The target was the ATP-cone domain of ribonucleoside-diphosphate reductase 1 subunit alpha from Escherichia coli, and the binder was a nanobody (VHH). Every structure and effect on binding described here came from computation rather than experiment.

Target sequence: LLVTKRDGSTERINLDKIHRVLDWAAEGLHNVSISQVELRSHIQFYDGIKTSDIHETIIKAAADLISRDAPDYQYLAARLAIFHLRKKAYG

Starting design: QLQLVESGGGLVQAGGSMRLSCAASGTGIPAIMGWHRQAPGKQRELVAKIVLKITVYDDSVKGRFTISRDNTKNTVYLQMNSLKVEDTAVYYCAALALGRGLERYWGQGTQVTVSS

The predicted pose of the binder on its target:
Amino acid sequence: LLVTKRDGSTERINLDKIHRVLDWAAEGLHNVSISQVELRSHIQFYDGIKTSDIHETIIKAAADLISRDAPDYQYLAARLAIFHLRKKAYG
Amino acid sequence: QLQLVESGGGLVQAGGSMRLSCAASGTGIPAIMGWHRQAPGKQRELVAKIVLKITVYDDSVKGRFTISRDNTKNTVYLQMNSLKVEDTAVYYCAALALGRGLERYWGQGTQVTVSS
Repeated sequence: LLVTKRDGSTERINLDKIHRVLDWAAEGLHNVSISQVELRSHIQFYDGIKTSDIHETIIKAAADLISRDAPDYQYLAARLAIFHLRKKAYG
Repeated sequence: QLQLVESGGGLVQAGGSMRLSCAASGTGIPAIMGWHRQAPGKQRELVAKIVLKITVYDDSVKGRFTISRDNTKNTVYLQMNSLKVEDTAVYYCAALALGRGLERYWGQGTQVTVSS
């Protein structure tokens, strides 16, 4: 898959980088699964997807998993949302 | 610190509608905003949350309640339609916001009473 960066250039999707961001955002959280977030988000990826859309898709996947049994997904979603907002402000 | 002020509560007949508002002011980035409610003798429960454009609802209010956010005013709304007596509760605005770290903030609550 190719992704479209903020400057309009393209590059191959870096799933390892996405995993590392999720791993960072999940640090110290309980009963959250990065694999479930990746599964729910990866089925939404398409060739030419913008990096901002990748971030929003990941945030939606995390937010959809918030439940009484897994409340820490709210912190995961929040950390990812703040990361996304900071990239928009600078990019 | 972030402050949350609710408005719009009151008494309404079953089947009616009501709109709650919550204005956020102060410092911090509100990553998640939403509404919880607490009926007498029950635990405070999630009603709805909004993260960016993404909305999440409790099953008991899906199709009847709509959460929305006005980012220019830093205000979140809860439109409540087809109200039932079971919706009677104190409704609390909540935010998960970044100051020095991610912290949860609560409003003081607004009473919603649905009469039959």

Numbering ran sequentially along each chain, not by an antibody scheme. The starting design set all three CDR loops against a helical surface. CDR1 (A31, I32) and CDR3 (L96, L98, L102) together covered target Q74, Y75, A78 and I82, and binder R104 hydrogen-bonded to target Q74. In CDR2, V51 and I54 lay around target I59, while L52 met target A81, H84 and L85.

## Candidate 1: position 29

The substitution was I to F at position 29, where the CDR1 isoleucine had no steady target contact. Its predicted effect on binding, judged against the start, was a large reduction. The binder could not be placed reliably, so no contacts explained the loss, and I29 stayed.

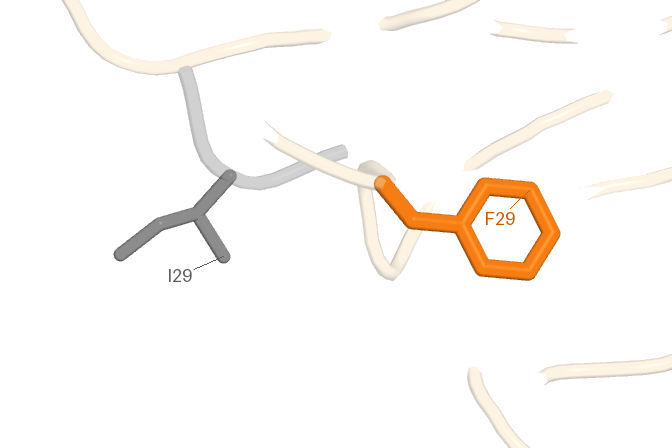
I to F at position 29, with the old side chain gray and the new one orange; target residues, otherwise blue, are too distant to appear. These views use one predicted model apiece and draw its polar contacts as dashes; a bond that most other predictions lack is treated as absent in the text.

## Candidate 2: position 32

I to P at position 32 replaced a CDR1 residue resting against target Q74 and A78. It likely made the nanobody a far looser binder, and I32 stayed. No convincing bound arrangement emerged. Proline may have distorted the backbone as well as removing nonpolar contact.

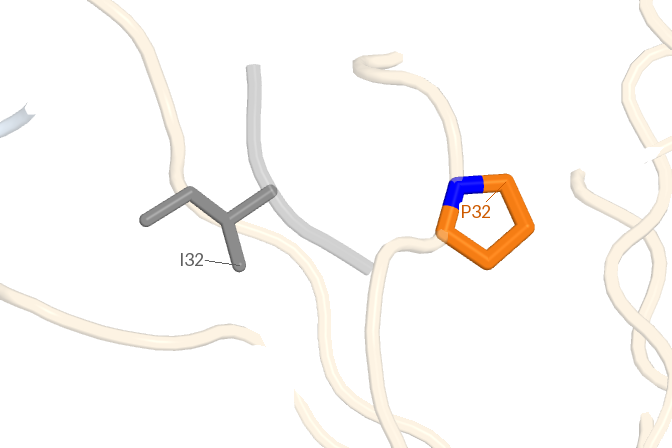
I to P at position 32, with no target residue near enough to show.

## Candidate 3: position 29

I to Y at position 29 changed the CDR1 isoleucine that lacked a steady partner. Versus the start, this candidate was predicted to bind about equally well, and it was not kept. Y29 reached target L85, while binder R104 switched its hydrogen bond from target Q74 to Y75, apparently for little net benefit.

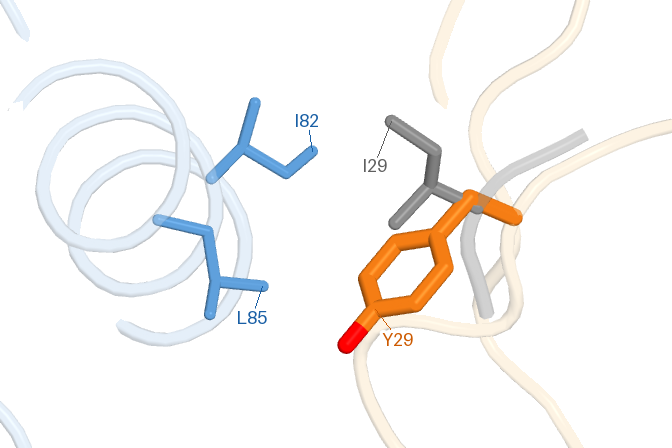
I to Y at position 29, with target I82 and L85.

## Candidate 4: position 31

A to V at position 31 enlarged a CDR1 residue touching target A78 and I82. The computed effect on binding was an improvement, making this the best design so far. V31 kept both partners, although binder L96 lost contact with target A78. Valine's two extra carbons probably filled the space against this nonpolar patch more fully.

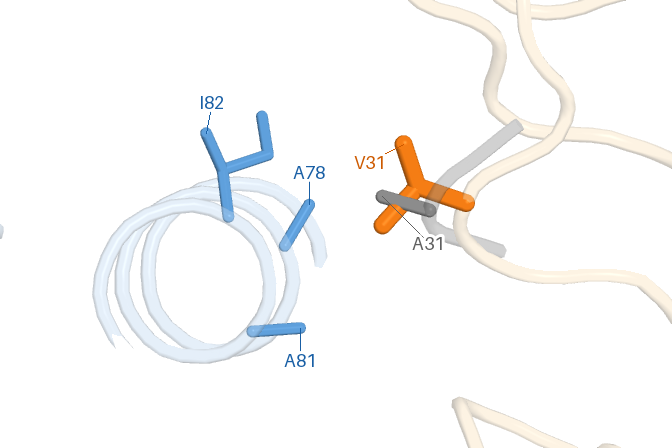
A to V at position 31, with target A78, A81 and I82.

## Candidate 5: position 104

R to Q at position 104 replaced the CDR3 arginine that hydrogen-bonded to target Q74. It was predicted to make a tighter binder than the best design so far, and Q104 was carried forward with V31. The glutamine only grazed target Q74, so the contacts did not explain the gain. A shorter, uncharged side chain may have been easier to accommodate.

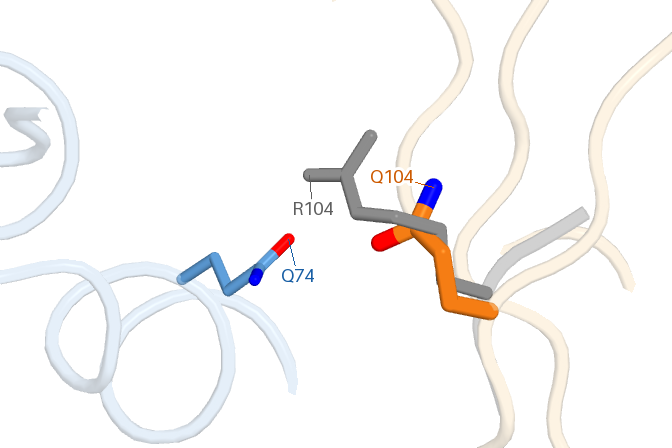
R to Q at position 104, beside target Q74.

## Candidate 6: position 104

Q to H at position 104 put a ring where glutamine had grazed target Q74. Versus the best design so far, modelled binding was worse, and Q104 stayed. H104 lay against target Q74 and hydrogen-bonded to both it and Y75. Binder K53 gained a salt bridge to target E56, while framework Q43 lost a hydrogen bond to target R68. The added bonds may have come at the expense of fit elsewhere.

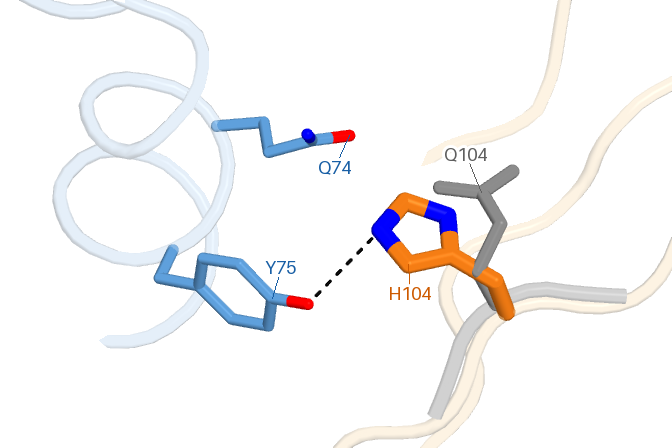
Q to H at position 104, with target Q74 and Y75.

## Candidate 7: position 54

I to W at position 54 enlarged a CDR2 residue lying against target E56, I59 and K60. The predicted effect on binding was a reduction, so I54 remained.

W54 kept those partners, but contacts shifted elsewhere. Binder V51 moved from target I59 to A63, binder L52 picked up target I59, and binder E45 formed a salt bridge with target R68. Binder I32 left target A78, and binder Q43 lost its hydrogen bond to target R68. The bulky ring probably pushed the nanobody into a poorer fit.

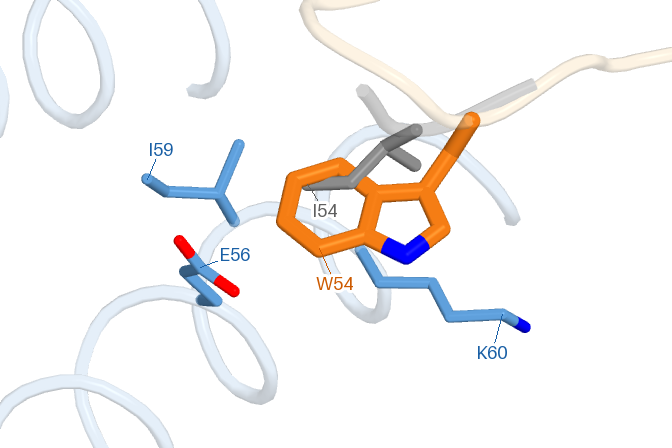
I to W at position 54, with target E56, I59 and K60.

## Candidate 8: position 54

I to E at position 54 put an acid where isoleucine met target E56, I59 and K60. The prediction was a far looser binder, and I54 again remained. No dependable complex was obtained. A carboxylate plausibly suited neither the target's nonpolar I59 nor its like-charged E56, despite the nearby lysine.

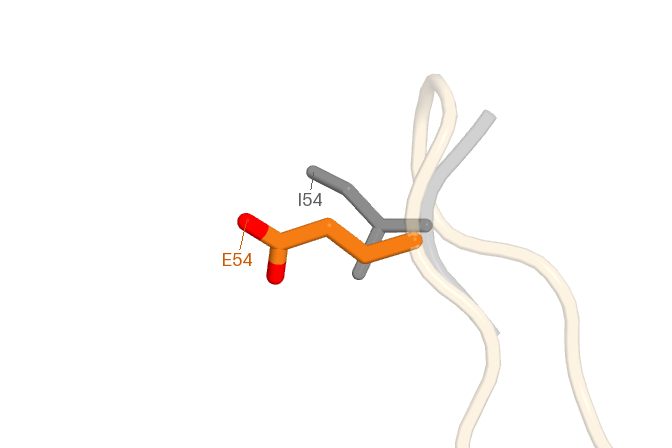
I to E at position 54, with no target residue within drawing range.

## Candidate 9: position 98

L to E at position 98 changed a CDR3 residue touching target I82. This candidate was expected to bind about as well as the best design so far, and L98 stayed. E98 still touched target I82 and added a salt bridge to target R86, while binder K53 paired with target E56. The charge pairing may have only offset the cost of taking glutamate partly out of water.

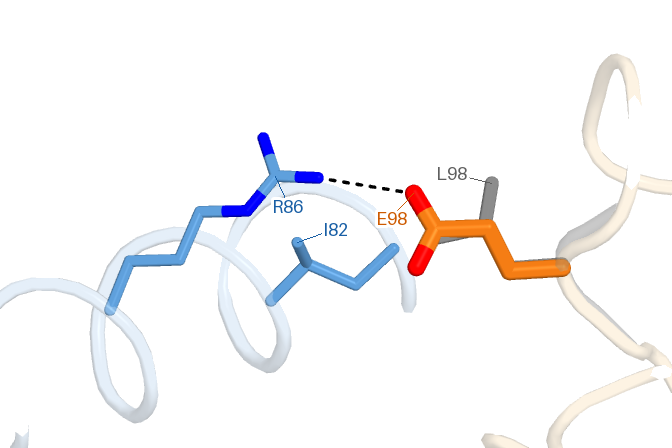
L to E at position 98, with target I82 and R86.

## Candidate 10: position 103

E to R at position 103 reversed the charge of a CDR3 residue with no lasting target contact. The computed effect on binding was roughly neutral, and E103 stayed. Arginine found no steady partner either, which probably explained the indifference.

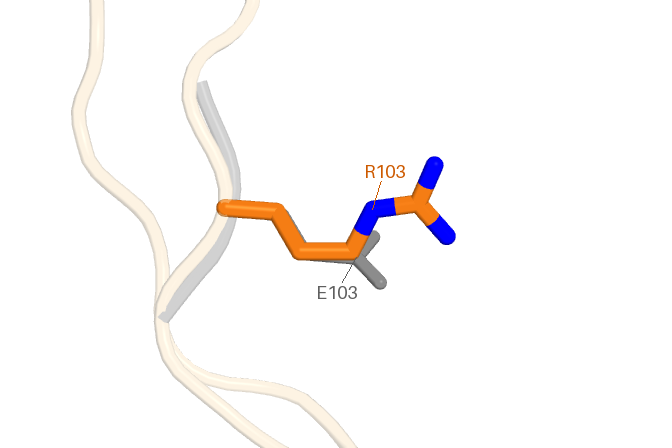
E to R at position 103, with no target residue close enough to draw.

## Candidate 11: position 53

K to G at position 53 removed a CDR2 side chain that just brushed target E56. The modelled result was a looser binder, so K53 was retained. Glycine made no steady contact, although binder R44, V56 and L96 gained contacts with target R68, D64 and A78, respectively. Lost charge attraction or a more flexible CDR2 could have outweighed those additions.

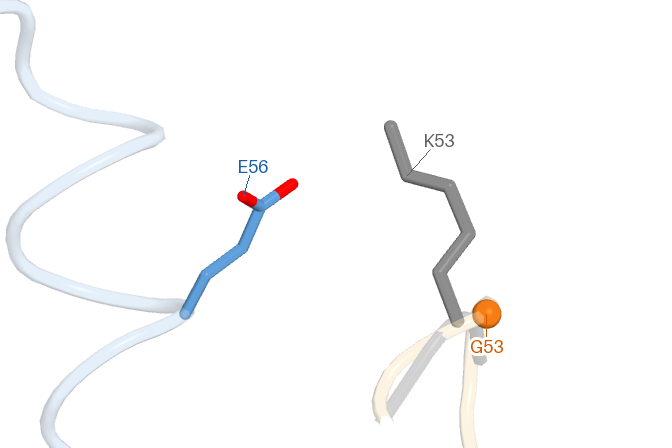
K to G at position 53, beside target E56.

## Candidate 12: position 29

I to F at position 29 was made in the design carrying V31 and Q104, where I29 still had no steady partner. Versus that design, it was predicted to bind slightly better, and it became the best design so far. F29 settled against target L85, and framework R44 gained a backbone hydrogen bond to target R68. The ring probably added a little nonpolar contact. The contrast with candidate 1 suggested a dependence on V31, Q104 or both, though uncertainty in placing the binder may also have contributed.

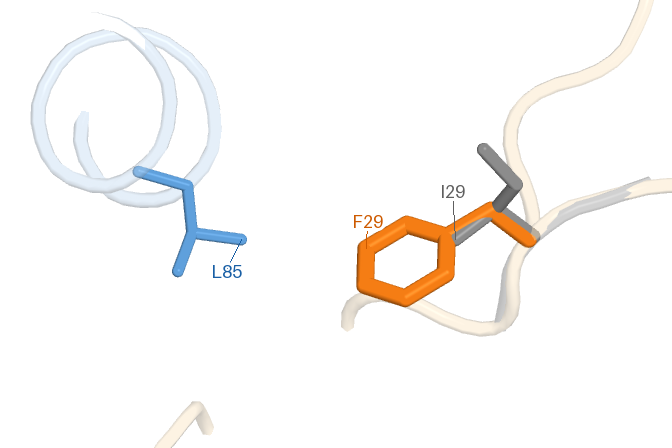
I to F at position 29, beside target L85.

## Candidate 13: position 51

V to I at position 51 lengthened a CDR2 residue resting on target I59. Its predicted effect on binding was about neutral, and V51 stayed. I51 lightly brushed target I59, A63, A77 and A81, apparently trading one firm contact for several faint ones.

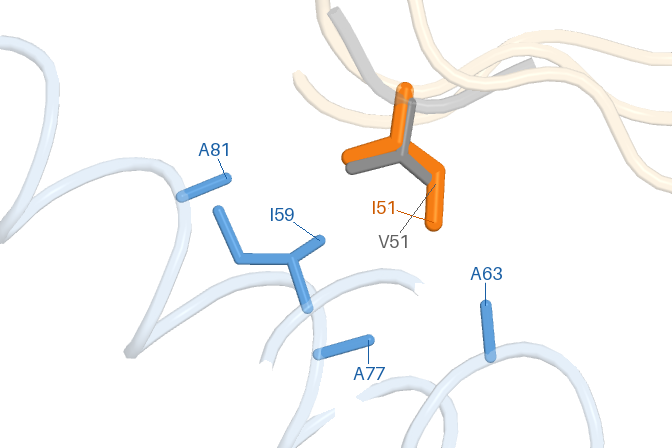
V to I at position 51, with target I59, A63, A77 and A81.

## Candidate 14: position 31

V to H at position 31 replaced the CDR1 valine against target A78 and I82. It was predicted to make the binder far looser, and V31 stayed. The complex could not be modelled with confidence. Histidine was probably too large and polar for a site that accepted alanine and favored valine.

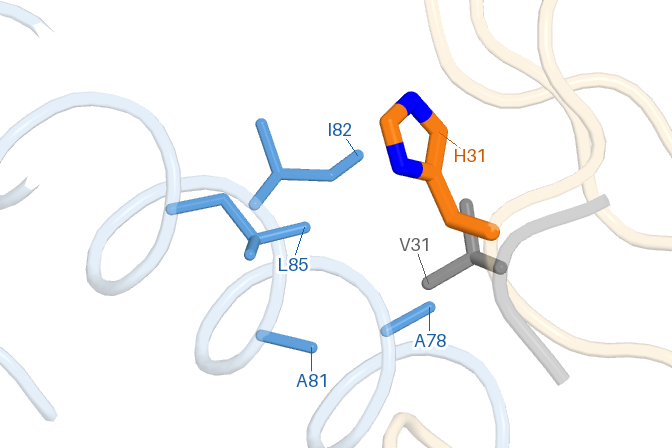
V to H at position 31, with target A78, A81, I82 and L85.

## Candidate 15: position 98

L to I at position 98 moved the branch point of the CDR3 side chain touching target I82. Versus the best design so far, computed binding was worse, and L98 stayed. I98 kept the same partner, so the contacts offered no explanation. Since leucine and glutamate fared alike, branching next to the backbone may have been the drawback.

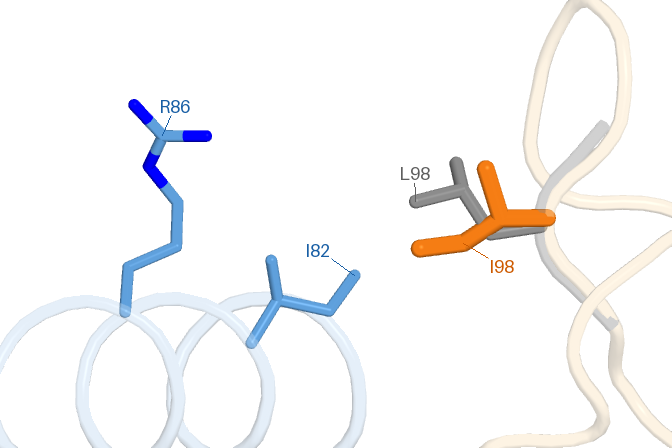
L to I at position 98, with target I82 and R86.

## The final design

Candidate 12 ranked highest, combining I to F at position 29, A to V at position 31 and R to Q at position 104. It was predicted to bind far better than the start, and its interface was modelled with moderate confidence.

Final sequence: QLQLVESGGGLVQAGGSMRLSCAASGTGFPVIMGWHRQAPGKQRELVAKIVLKITVYDDSVKGRFTISRDNTKNTVYLQMNSLKVEDTAVYYCAALALGRGLEQYWGQGTQVTVSS

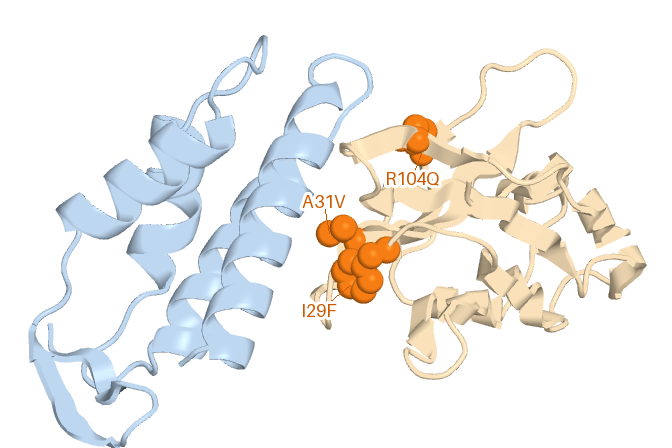
The final complex, with the target pale blue, the binder pale orange and the side chains that differ from the start as orange spheres.

## What the predictions favored

The predictions favored nonpolar side chains fitted closely to the target's helices. Binder V31, I32, L96, L98 and L102 covered the patch formed by target Q74, Y75, A78 and I82. Binder F29 and L52 met target L85, while binder V51 and I54 held target I59. The roles of binder L52, L96 and L102 rested on modelled contacts alone, since none was varied.

Among the residues tried, the preferences were a small branched side chain at binder position 31, isoleucine at 32 and 54, lysine at 53 and glutamine at 104. Phenylalanine at 29 helped slightly, and only in the design carrying V31 and Q104. Position 51 accepted valine or isoleucine, 98 leucine or glutamate, and 103 either charge.

The predictions weighed heavily against histidine at 31, proline at 32 and glutamate at 54, and also disfavored glycine at 53, tryptophan at 54, isoleucine at 98 and histidine at 104. Extra hydrogen bonds and salt bridges were no reliable sign of tighter predicted binding.